# Notes on Building a Helical Binder for FlgB

## The target and its site

The target is FlgB from an unclassified *Solimonas*, a protein of the rod in the bacterial flagellar basal body. The sequence used here may be only one domain of it.

Target sequence: MSDPLSSVTFDLALASLDLSMARHRLIAANIANHATAGYEPQRLDFESHLAAINASAQAGAPQADVREQLRALVEGLPVEAQGGQTVQLDDEINQLLTNTLHYNAVLTGLGKLGALNKIAIDGAP

The binder is an 85-residue minibinder, and its helices 2 and 3 supply the contacts. This is the first template.

Starting binder sequence: EEEEEEEEEEEIEELIKKLKKLLKKVFKKGPGPKLSRILRKIKIIILMAEAAMEEEGDDEYKPYRYEFQKETLKLAIAFLQEQLQ

Predicted starting complex, target first:
């Protein structure tokens, strides 16, 4: 079972915040370029990448390797241009809402995890 | 630091007020079903921004929350302004 006090869980949440901020900037860029000829909307779908890293951690990957995978993901930003598509402003608002909900949920979870982690740390390494 | 937080809160409040006014104007134009669903999502964005400003206590992540909410509101405003033109 996942341990909510696990440092891997905390690391994943922090990476999720960084990636959500990057995605927010892509949404802004798509909106700003909706009238730019030839512009293709850009997407950042990082959730499957995080799931794969989490699966690696659950399979026993060392914590240092997991942190490097997360760092590489955040720095590498697997942005994908949506070839053959134009910016649809209503789609961008859907993405804006979804990304905002996700960001706020992770922040709330981090706050609660941090509080629980502080209580447990008196006995933790 | 505290003065900057109060300025950020005032900016967010002004953005919320502007977004609410624009939202009301777009609803008055009788939007179709797809746009109406989008406008309801913008209402949720407003509620989230208001909730973030009502949270009390020391929130280590408050600056991140405010920055993200501010950018979200600005983009929603830009979207509604486009719908009015």
């Amino acid at each position: 079972m996942s341990d909510p006090l696990s440092s891997v869980t905390f690391d994943l949440a922090l990476a999720s915040l960084d990636l959500s901020m990057a995605r927010h900037r892509l949404i802004a860029a798509n909106i700003a370029n909706h009238a730019t000829a030839g512009y293709e909307p850009q997407r950042l779908d990082f959730e499957s990448h995080l799931a794969a890293i989490n699966a690696s951690a659950q399979a026993g990957a060392p914590q240092a390797d997991v942190r490097e995978q997360l760092r590489a993901l955040v720095e590498g930003l697997p942005v994908e241009a949506q070839g053959g598509q134009t910016v649809q402003l209503d789609d961008e608002i859907n993405q804006l809402l979804t990304n905002t909900l996700h960001y706020n949920a992770v922040l709330t979870g981090l706050g609660k995890l941090g509080a629980l982690n502080k209580i447990a740390i008196d006995g933790a390494p | 630091e505290e003065e900057e937080e109060e300025e950020e809160e005032e900016e967010i409040e002004e953005l919320i007020k502007k977004l609410k006014k624009l939202l009301k104007k777009v609803f008055k134009k009788g939007p179709g079903p797809k746009l109406s669903r989008i406008l309801r999502k913008i209402k949720i964005i407003i509620l989230m921004a208001e909730a973030a400003m009502e949270e009390e206590g020391d929130d280590e992540y408050k600056p991140y929350r405010y920055e993200f909410q501010k950018e979200t509101l600005k983009l929603a405003i830009a979207f509604l302004q486009e719908q009015l033109q």

Everything below, complexes and binding outcomes alike, is computed from models; nothing has been measured.

The target's site is mostly helical. Leucines L96, L97, L101 and L107 give it a greasy character, with A28, I31 and I93 adding to it. Polar groups sit among them: acids D90 and D91, then N94, T100, N104 and H24. H34 lies in a loop.

In the starting model, binder helix 2 places K34 by D90, K41 by N94, and I45 and M48 along the leucines. Helix 3 places F68 among M21, H24, T100 and Y103, L75 against A28, I31 and L96, and F79 against L89 and I93. Each candidate below changes the current template, and a substitution is kept only if the prediction improves.

## The middle of the two helices

The first candidate is Y61->R/L75->F/E82->Q, all on helix 3. In the template, Y61 touches the target's L107 and L110, L75 fills in against A28, I31 and L96, and E82 rests on H34. Here's the takeaway for Y61->R/L75->F/E82->Q: binding is predicted to deteriorate badly. The model gives no trustworthy placement, so no new contacts can be read. One possible factor is the charged arginine replacing an aromatic ring beside leucines, but the three changes are not separated. The template stays.

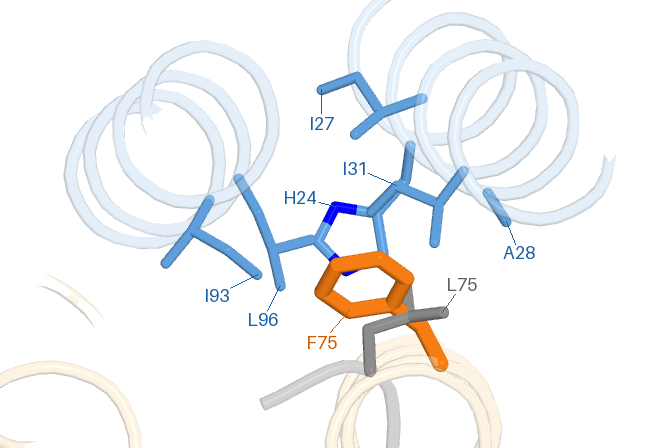
Close-up of L75->F near target residues H24, A28, I31 and L96, with the old side chain gray, the new one orange and the target's residues blue. Dashes in these pictures mark polar contacts in a single prediction; the discussion ignores those that don't recur across predictions.

Next comes K41->Y/I45->V/M48->L on helix 2. K41 hydrogen-bonds to the target's N94 and also touches L97; I45 meets L96; M48 lies against T100 and L101. K41->Y/I45->V/M48->L, applied to this binder, is predicted to yield a looser binder of the target. Y41 still touches N94 and L97 but loses the hydrogen bond, V45 makes only faint contact with L97, and L48 keeps L101 alone. The smaller valine probably fills less of the greasy surface. The template is unchanged.

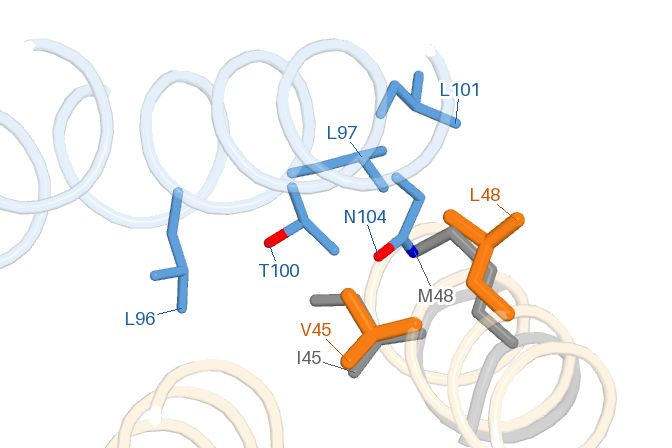
Close-up of M48->L and I45->V, with target residues L96, L97, T100 and L101 among those drawn.

The third candidate, K41->D/I45->L/E67->D, revisits two of those positions and adds E67, which touches the target's M21 from helix 3. The sequence containing K41->D/I45->L/E67->D is predicted to bind the target with unchanged tightness. D41 keeps L97 but not the hydrogen bond to N94, L45 covers L96 and L97, and D67 has no lasting contact. K34 trades its salt bridge with D90 for a hydrogen bond to Q88. Leucine's nonpolar bulk may offset losses elsewhere. With no gain predicted, the template stands.

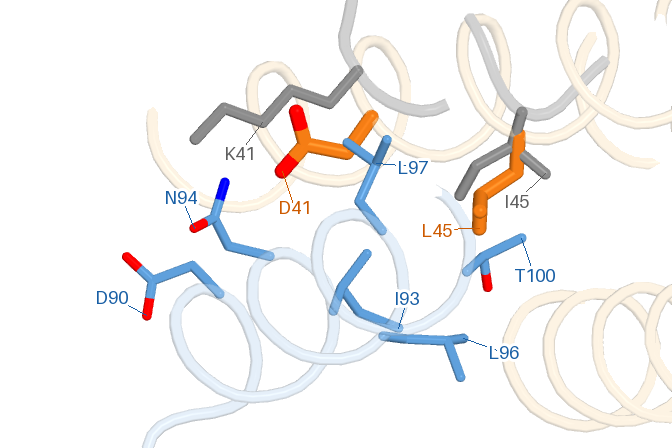
Close-up of K41->D and I45->L, with target residues D90, N94, L96 and L97 among those drawn.

The fourth is R65->K/E71->W/T72->P on helix 3. R65 lies on the target's L107, E71 only grazes H24, and T72 hydrogen-bonds to H24 and T100 while touching L96. Under R65->K/E71->W/T72->P, the interface with the target is expected to become much weaker. Its placement is too uncertain to describe. Proline is a poor fit inside a helix and cannot replace threonine's side-chain hydrogen bonds, a likely but unisolated cause. The template carries on as before.

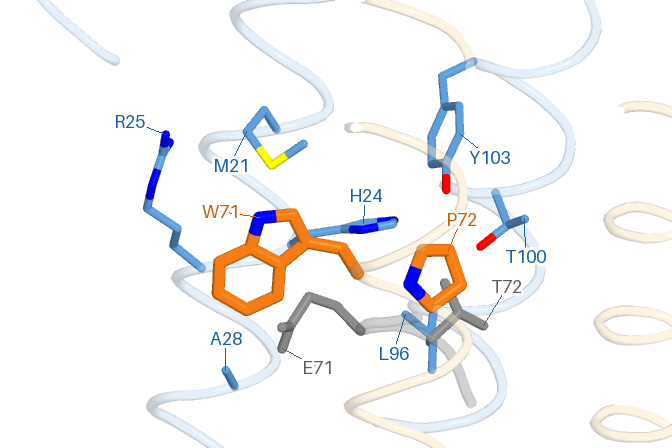
Close-up of T72->P and E71->W, with target residues H24, R25, L96 and T100 among those drawn.

## From N104 to the ends of the helices

Now a single change, R65->Q. In the template, R65 touches the target's L107 and makes no hydrogen bond. Here's the takeaway for R65->Q: binding is predicted to improve. Q65 stays on L107 and adds a hydrogen bond to N104, a sensible match between two polar, uncharged side chains. Elsewhere, K34 also reaches D91, K41 also bonds to T98, and I42 settles on L97, while I44 leaves L97 and I45 leaves L96. R65->Q is carried forward into the new template.

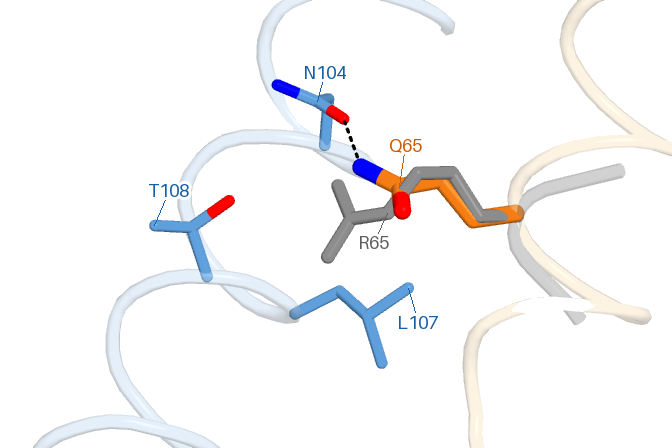
Close-up of R65->Q with target residues N104, L107 and T108.

On that template comes K41->L/F79->W/E82->R. K41 hydrogen-bonds to the target's N94 and T98, F79 covers L89, D90 and I93, and E82 lies faintly near H34 and L89. K41->L/F79->W/E82->R, applied to this binder, is predicted to yield a much looser binder of the target. The pose shifts. L41 touches I93 and L97, W79 bonds to the backbone of L89, and R82 bonds to the backbone of I31 and A32. K34 loses D91. Leucine cannot replace lysine's polar bonds, but the new contacts elsewhere leave the size of the drop unexplained. The template remains R65->Q.

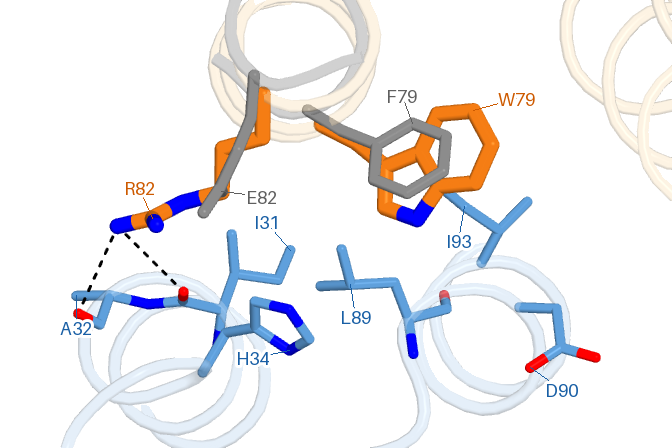
Close-up of F79->W and E82->R, the old binder laid onto the new pose, with target residues I31, H34, L89 and I93 among those drawn.

E14->K moves to helix 1, where E14 has no lasting contact with the target. The sequence containing E14->K is predicted to bind the target more loosely. K14 has no lasting contact either. The differences lie elsewhere: K34 loses D91, K41 loses T98 and I42 leaves L97, while I44 regains L97 and I45 regains L96. The charge reversal may act within the binder itself, though the contacts cannot confirm this. The template is kept.

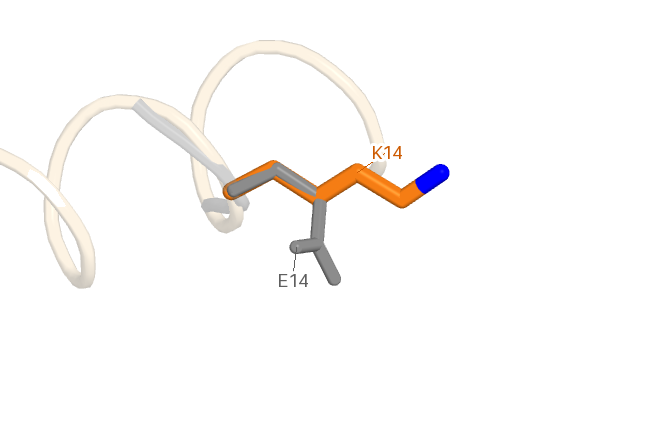
Close-up of E14->K, the old binder laid onto the new pose, with no target residue close enough to be drawn.

I38->V/K41->L/F79->I trims the greasy side chains at 38 and 79 and removes the charge at 41. I38 sits on the target's D90; K41 and F79 hold the contacts already described. Under I38->V/K41->L/F79->I, the interface with the target is expected to become weaker. The pose moves: V38 meets L89 and D90, L41 meets D90, I93 and N94, and I79 meets I31 and I93. R37 now pairs with D90, but K34 loses D91. L41 again lacks the hydrogen bonds to N94 and T98, one plausible cost among three changes. The template does not move.

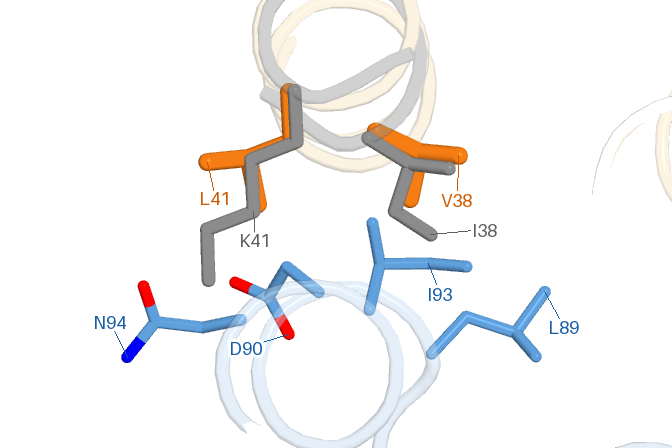
Close-up of K41->L and I38->V, the old binder laid onto the new pose, with target residues L89, D90, I93 and N94.

E82->L tests position 82 alone; E82 has only slight contact with the target's H34 and L89. Here's the takeaway for E82->L: binding is predicted to deteriorate badly. No dependable pose comes out, so L82 cannot be placed. Losing the negative charge is a candidate reason, though the faint starting contacts hardly account for so large a fall. E82 stays in the template.

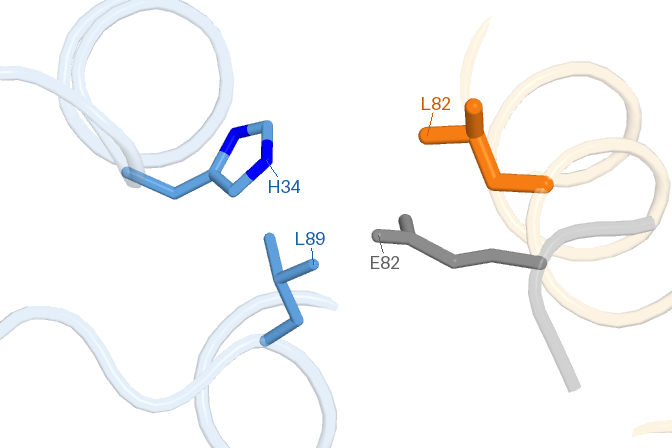
Close-up of E82->L with target residues H34 and L89.

## The H24 side and the leucine strip

Y64->V/F68->Y/L75->F changes three helix 3 residues. Y64 grazes the target's Y103, F68 sits among M21, H24, T100 and Y103, and L75 covers A28 and L96. Y64->V/F68->Y/L75->F, applied to this binder, is predicted to yield a binder of the target equivalent to the template. V64 grazes M21 and Y103, and F75 adds I31. Y68 keeps its neighbors and hydrogen-bonds to N99, as its added hydroxyl group allows. The extra bond brings no predicted net gain, so the template is retained.

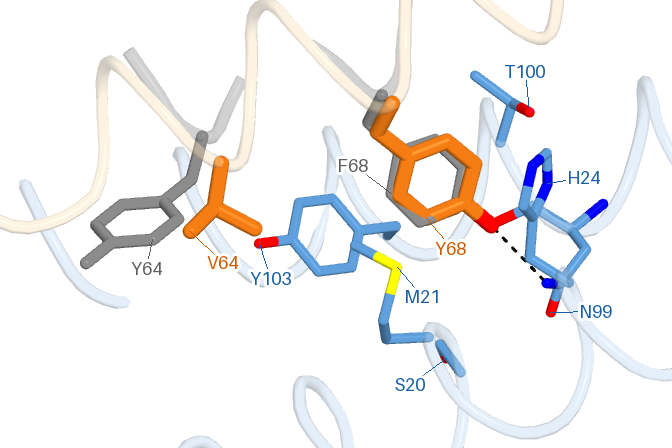
Close-up of F68->Y and Y64->V, with target residues M21, H24, N99 and Y103 among those drawn.

K34->R keeps a positive charge where K34 forms salt bridges with the target's D90 and D91. The sequence containing K34->R is predicted to bind the target with unchanged tightness. R34 holds both salt bridges, and T72 gains a hydrogen bond to H24. Like charge replacing like charge probably explains the level result. The template keeps K34.

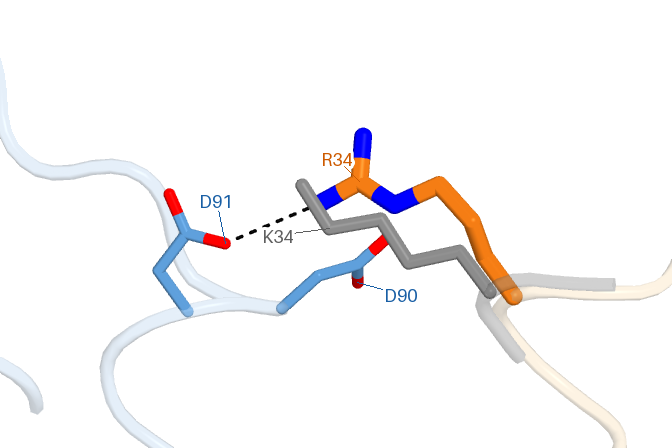
Close-up of K34->R with target residues D90 and D91.

I42->E/I45->L/M48->R alters three nonpolar positions on helix 2. I42 lies on the target's L97, I45 on L97, T100 and L101, and M48 on L101 and N104. Under I42->E/I45->L/M48->R, the interface with the target is expected to become much weaker. The model cannot settle on a pose. Two charged side chains facing leucines are the probable burden, since L45 also appears in a candidate that holds steady. The template is unaltered.

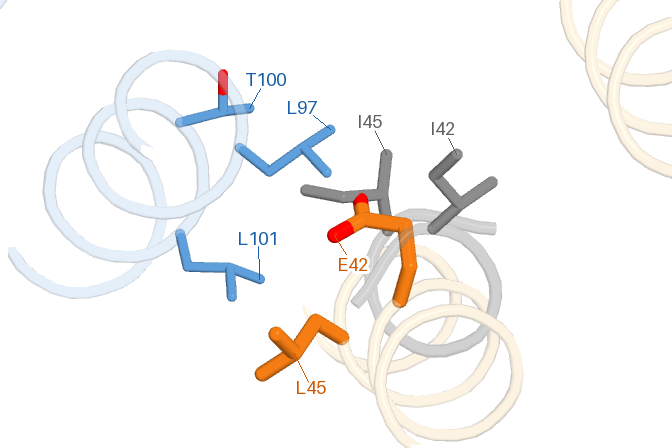
Close-up of I45->L and I42->E, the variant laid onto the earlier design's pose, with target residues L97, T100 and L101.

L75->N puts a polar side chain where L75 covers the target's A28 and L96. Here's the takeaway for L75->N: binding is predicted to hold steady. N75 keeps both neighbors and bonds to the backbone of H24 and A28, which may repay the lost greasiness. The pose shifts, with K34 losing D91 and K41 losing T98. L75 remains in the template.

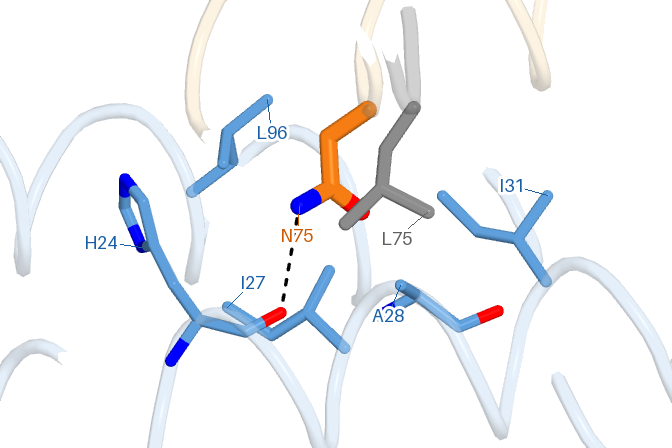
Close-up of L75->N, the old binder laid onto the new pose, with target residues H24, A28, I31 and L96 among those drawn.

A76->K enlarges and charges a small helix 3 residue that has no lasting contact with the target. A76->K, applied to this binder, is predicted to yield a much looser binder of the target. No reliable pose emerges. Lysine's size and charge may be hard to accommodate here, but no contact shows how. The template keeps A76.

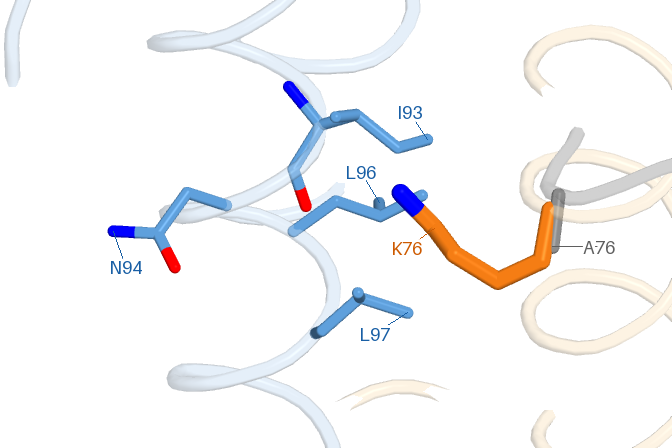
Close-up of A76->K, the variant laid onto the earlier design's pose, with target residues I93, N94, L96 and L97.

## Around H24, H34 and D90

I38->V/F68->Y/E71->R spans both helices. I38 touches the target's D90, F68 has its usual four neighbors, and E71 hydrogen-bonds to H24. The sequence containing I38->V/F68->Y/E71->R is predicted to bind the target with unchanged tightness. The pose shifts; V38 keeps D90, and Y68 adds hydrogen bonds to N99 and T100. R71 gives up H24 for M21 and comes near the target's R25, where like charges should repel. Gains and losses may cancel. The template is not replaced.

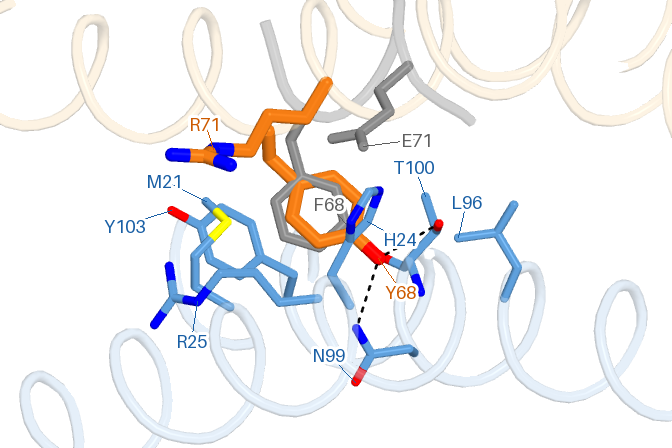
Close-up of F68->Y and E71->R, with target residues H24, R25, N99 and T100 among those drawn.

E82->P returns to the residue lying faintly near the target's H34 and L89. Under E82->P, the interface with the target is expected to become much weaker. P82 has no lasting contact, and the pose shifts: helix 1 residues I16 and K17 now touch L101, K20 touches L97, and K34, I38 and K41 lose contacts around D90, D91 and N94. Proline removes the negative charge and fits poorly within a helix, so either could contribute. E82 is retained.

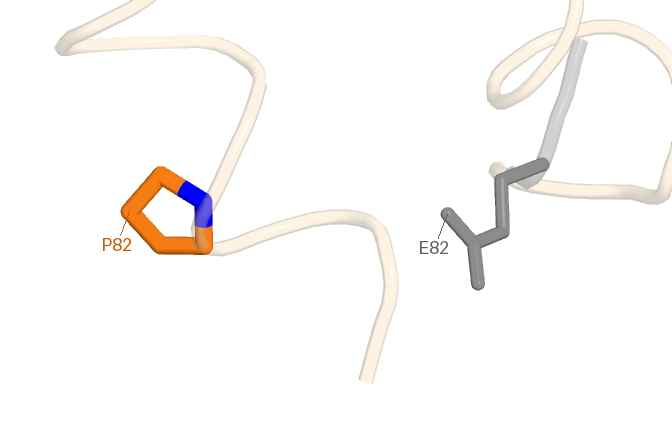
Close-up of E82->P, the old binder laid onto the new pose, with no target residue close enough to be drawn.

K34->I removes the positive charge facing the target's D90 and D91. Here's the takeaway for K34->I: binding is predicted to hold steady. I34 still touches D90 but, being uncharged, forms no salt bridge. T72 gains a hydrogen bond to H24, and F79 leaves D90. The salt bridges therefore look dispensable in the model. With no predicted gain, K34 stays.

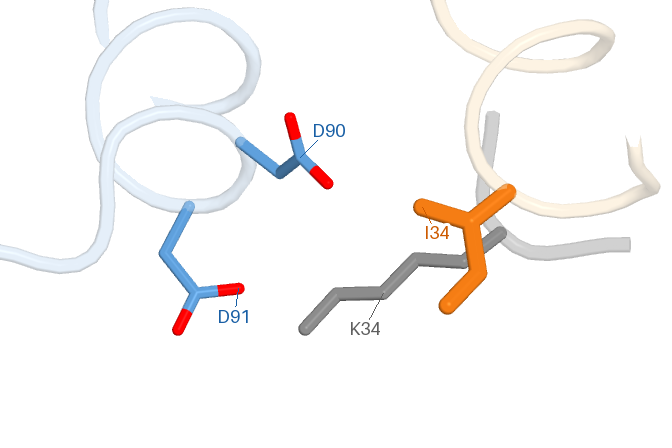
Close-up of K34->I with target residues D90 and D91.

F68->M/Q69->I/E71->D changes a cluster on helix 3. F68 sits among the target's M21, H24, T100 and Y103, Q69 grazes N104, and E71 hydrogen-bonds to H24 and lies against it. F68->M/Q69->I/E71->D, applied to this binder, is predicted to yield a tighter binder of the target. M68 keeps all four neighbors, I69 still only grazes N104, and D71 keeps the hydrogen bond. Methionine is nonpolar like phenylalanine, and aspartate keeps glutamate's charge, so the character of the site is preserved. Why binding should improve is not evident, nor which change matters. All three join R65->Q in the template.

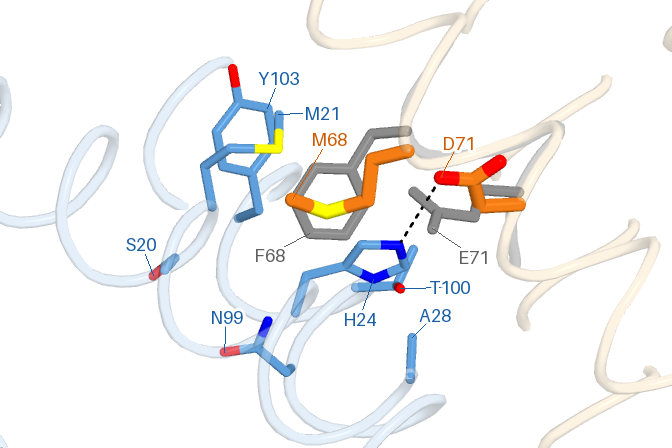
Close-up of F68->M and E71->D, with target residues M21, H24, T100 and Y103 among those drawn.

## What this target wants from a binder

The best design overall carries R65->Q, F68->M, Q69->I and E71->D, and is predicted to bind far more tightly than the starting binder.

Final binder sequence: EEEEEEEEEEEIEELIKKLKKLLKKVFKKGPGPKLSRILRKIKIIILMAEAAMEEEGDDEYKPYQYEMIKDTLKLAIAFLQEQLQ

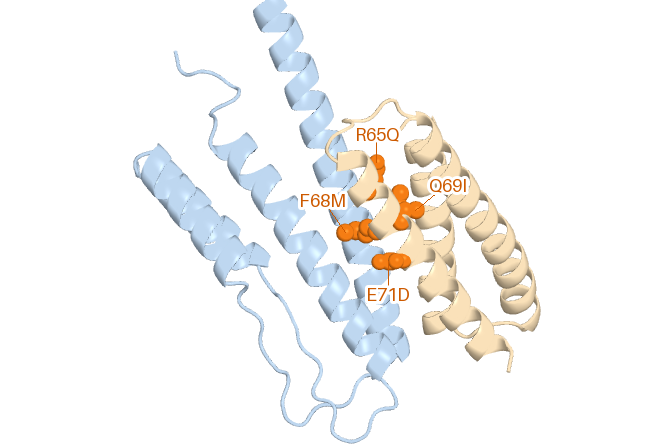
The whole final complex, target pale blue and binder pale orange, with the side chains that differ from the start as orange spheres.

The predictions favor a nonpolar helix 2 face at I42, I45 and M48, set against the target's L97 and L101. Leucine at 45 is compatible with steady binding; charges at 42 and 48 appear only in a failing combination, so their separate costs are unknown. K41 suits N94 and T98, yet K41->D appears in a candidate that holds steady, so its hydrogen bonds are not strictly required. K34 can pair with D90 and D91, but arginine and isoleucine do as well in the model.

On helix 3, the clearest single lesson is Q65: a polar, uncharged side chain that can reach N104 while resting on L107. Position 68 wants a sizeable, largely nonpolar side chain among M21, H24, T100 and Y103. Methionine is in the best design, though its own share of the gain is untested. An acid at 71 can bond to H24, while L75 tolerates asparagine alone and phenylalanine in one combination. F79 is best left in place for now, since both replacements came in weaker combinations.

As for what to avoid, the predictions favor keeping E82, where every replacement tried accompanies a large loss, two of them as lone changes. They also favor keeping A76 small and E14 acidic, even though neither touches the target. Proline at 72 is a risk on general grounds, but it was never tested alone.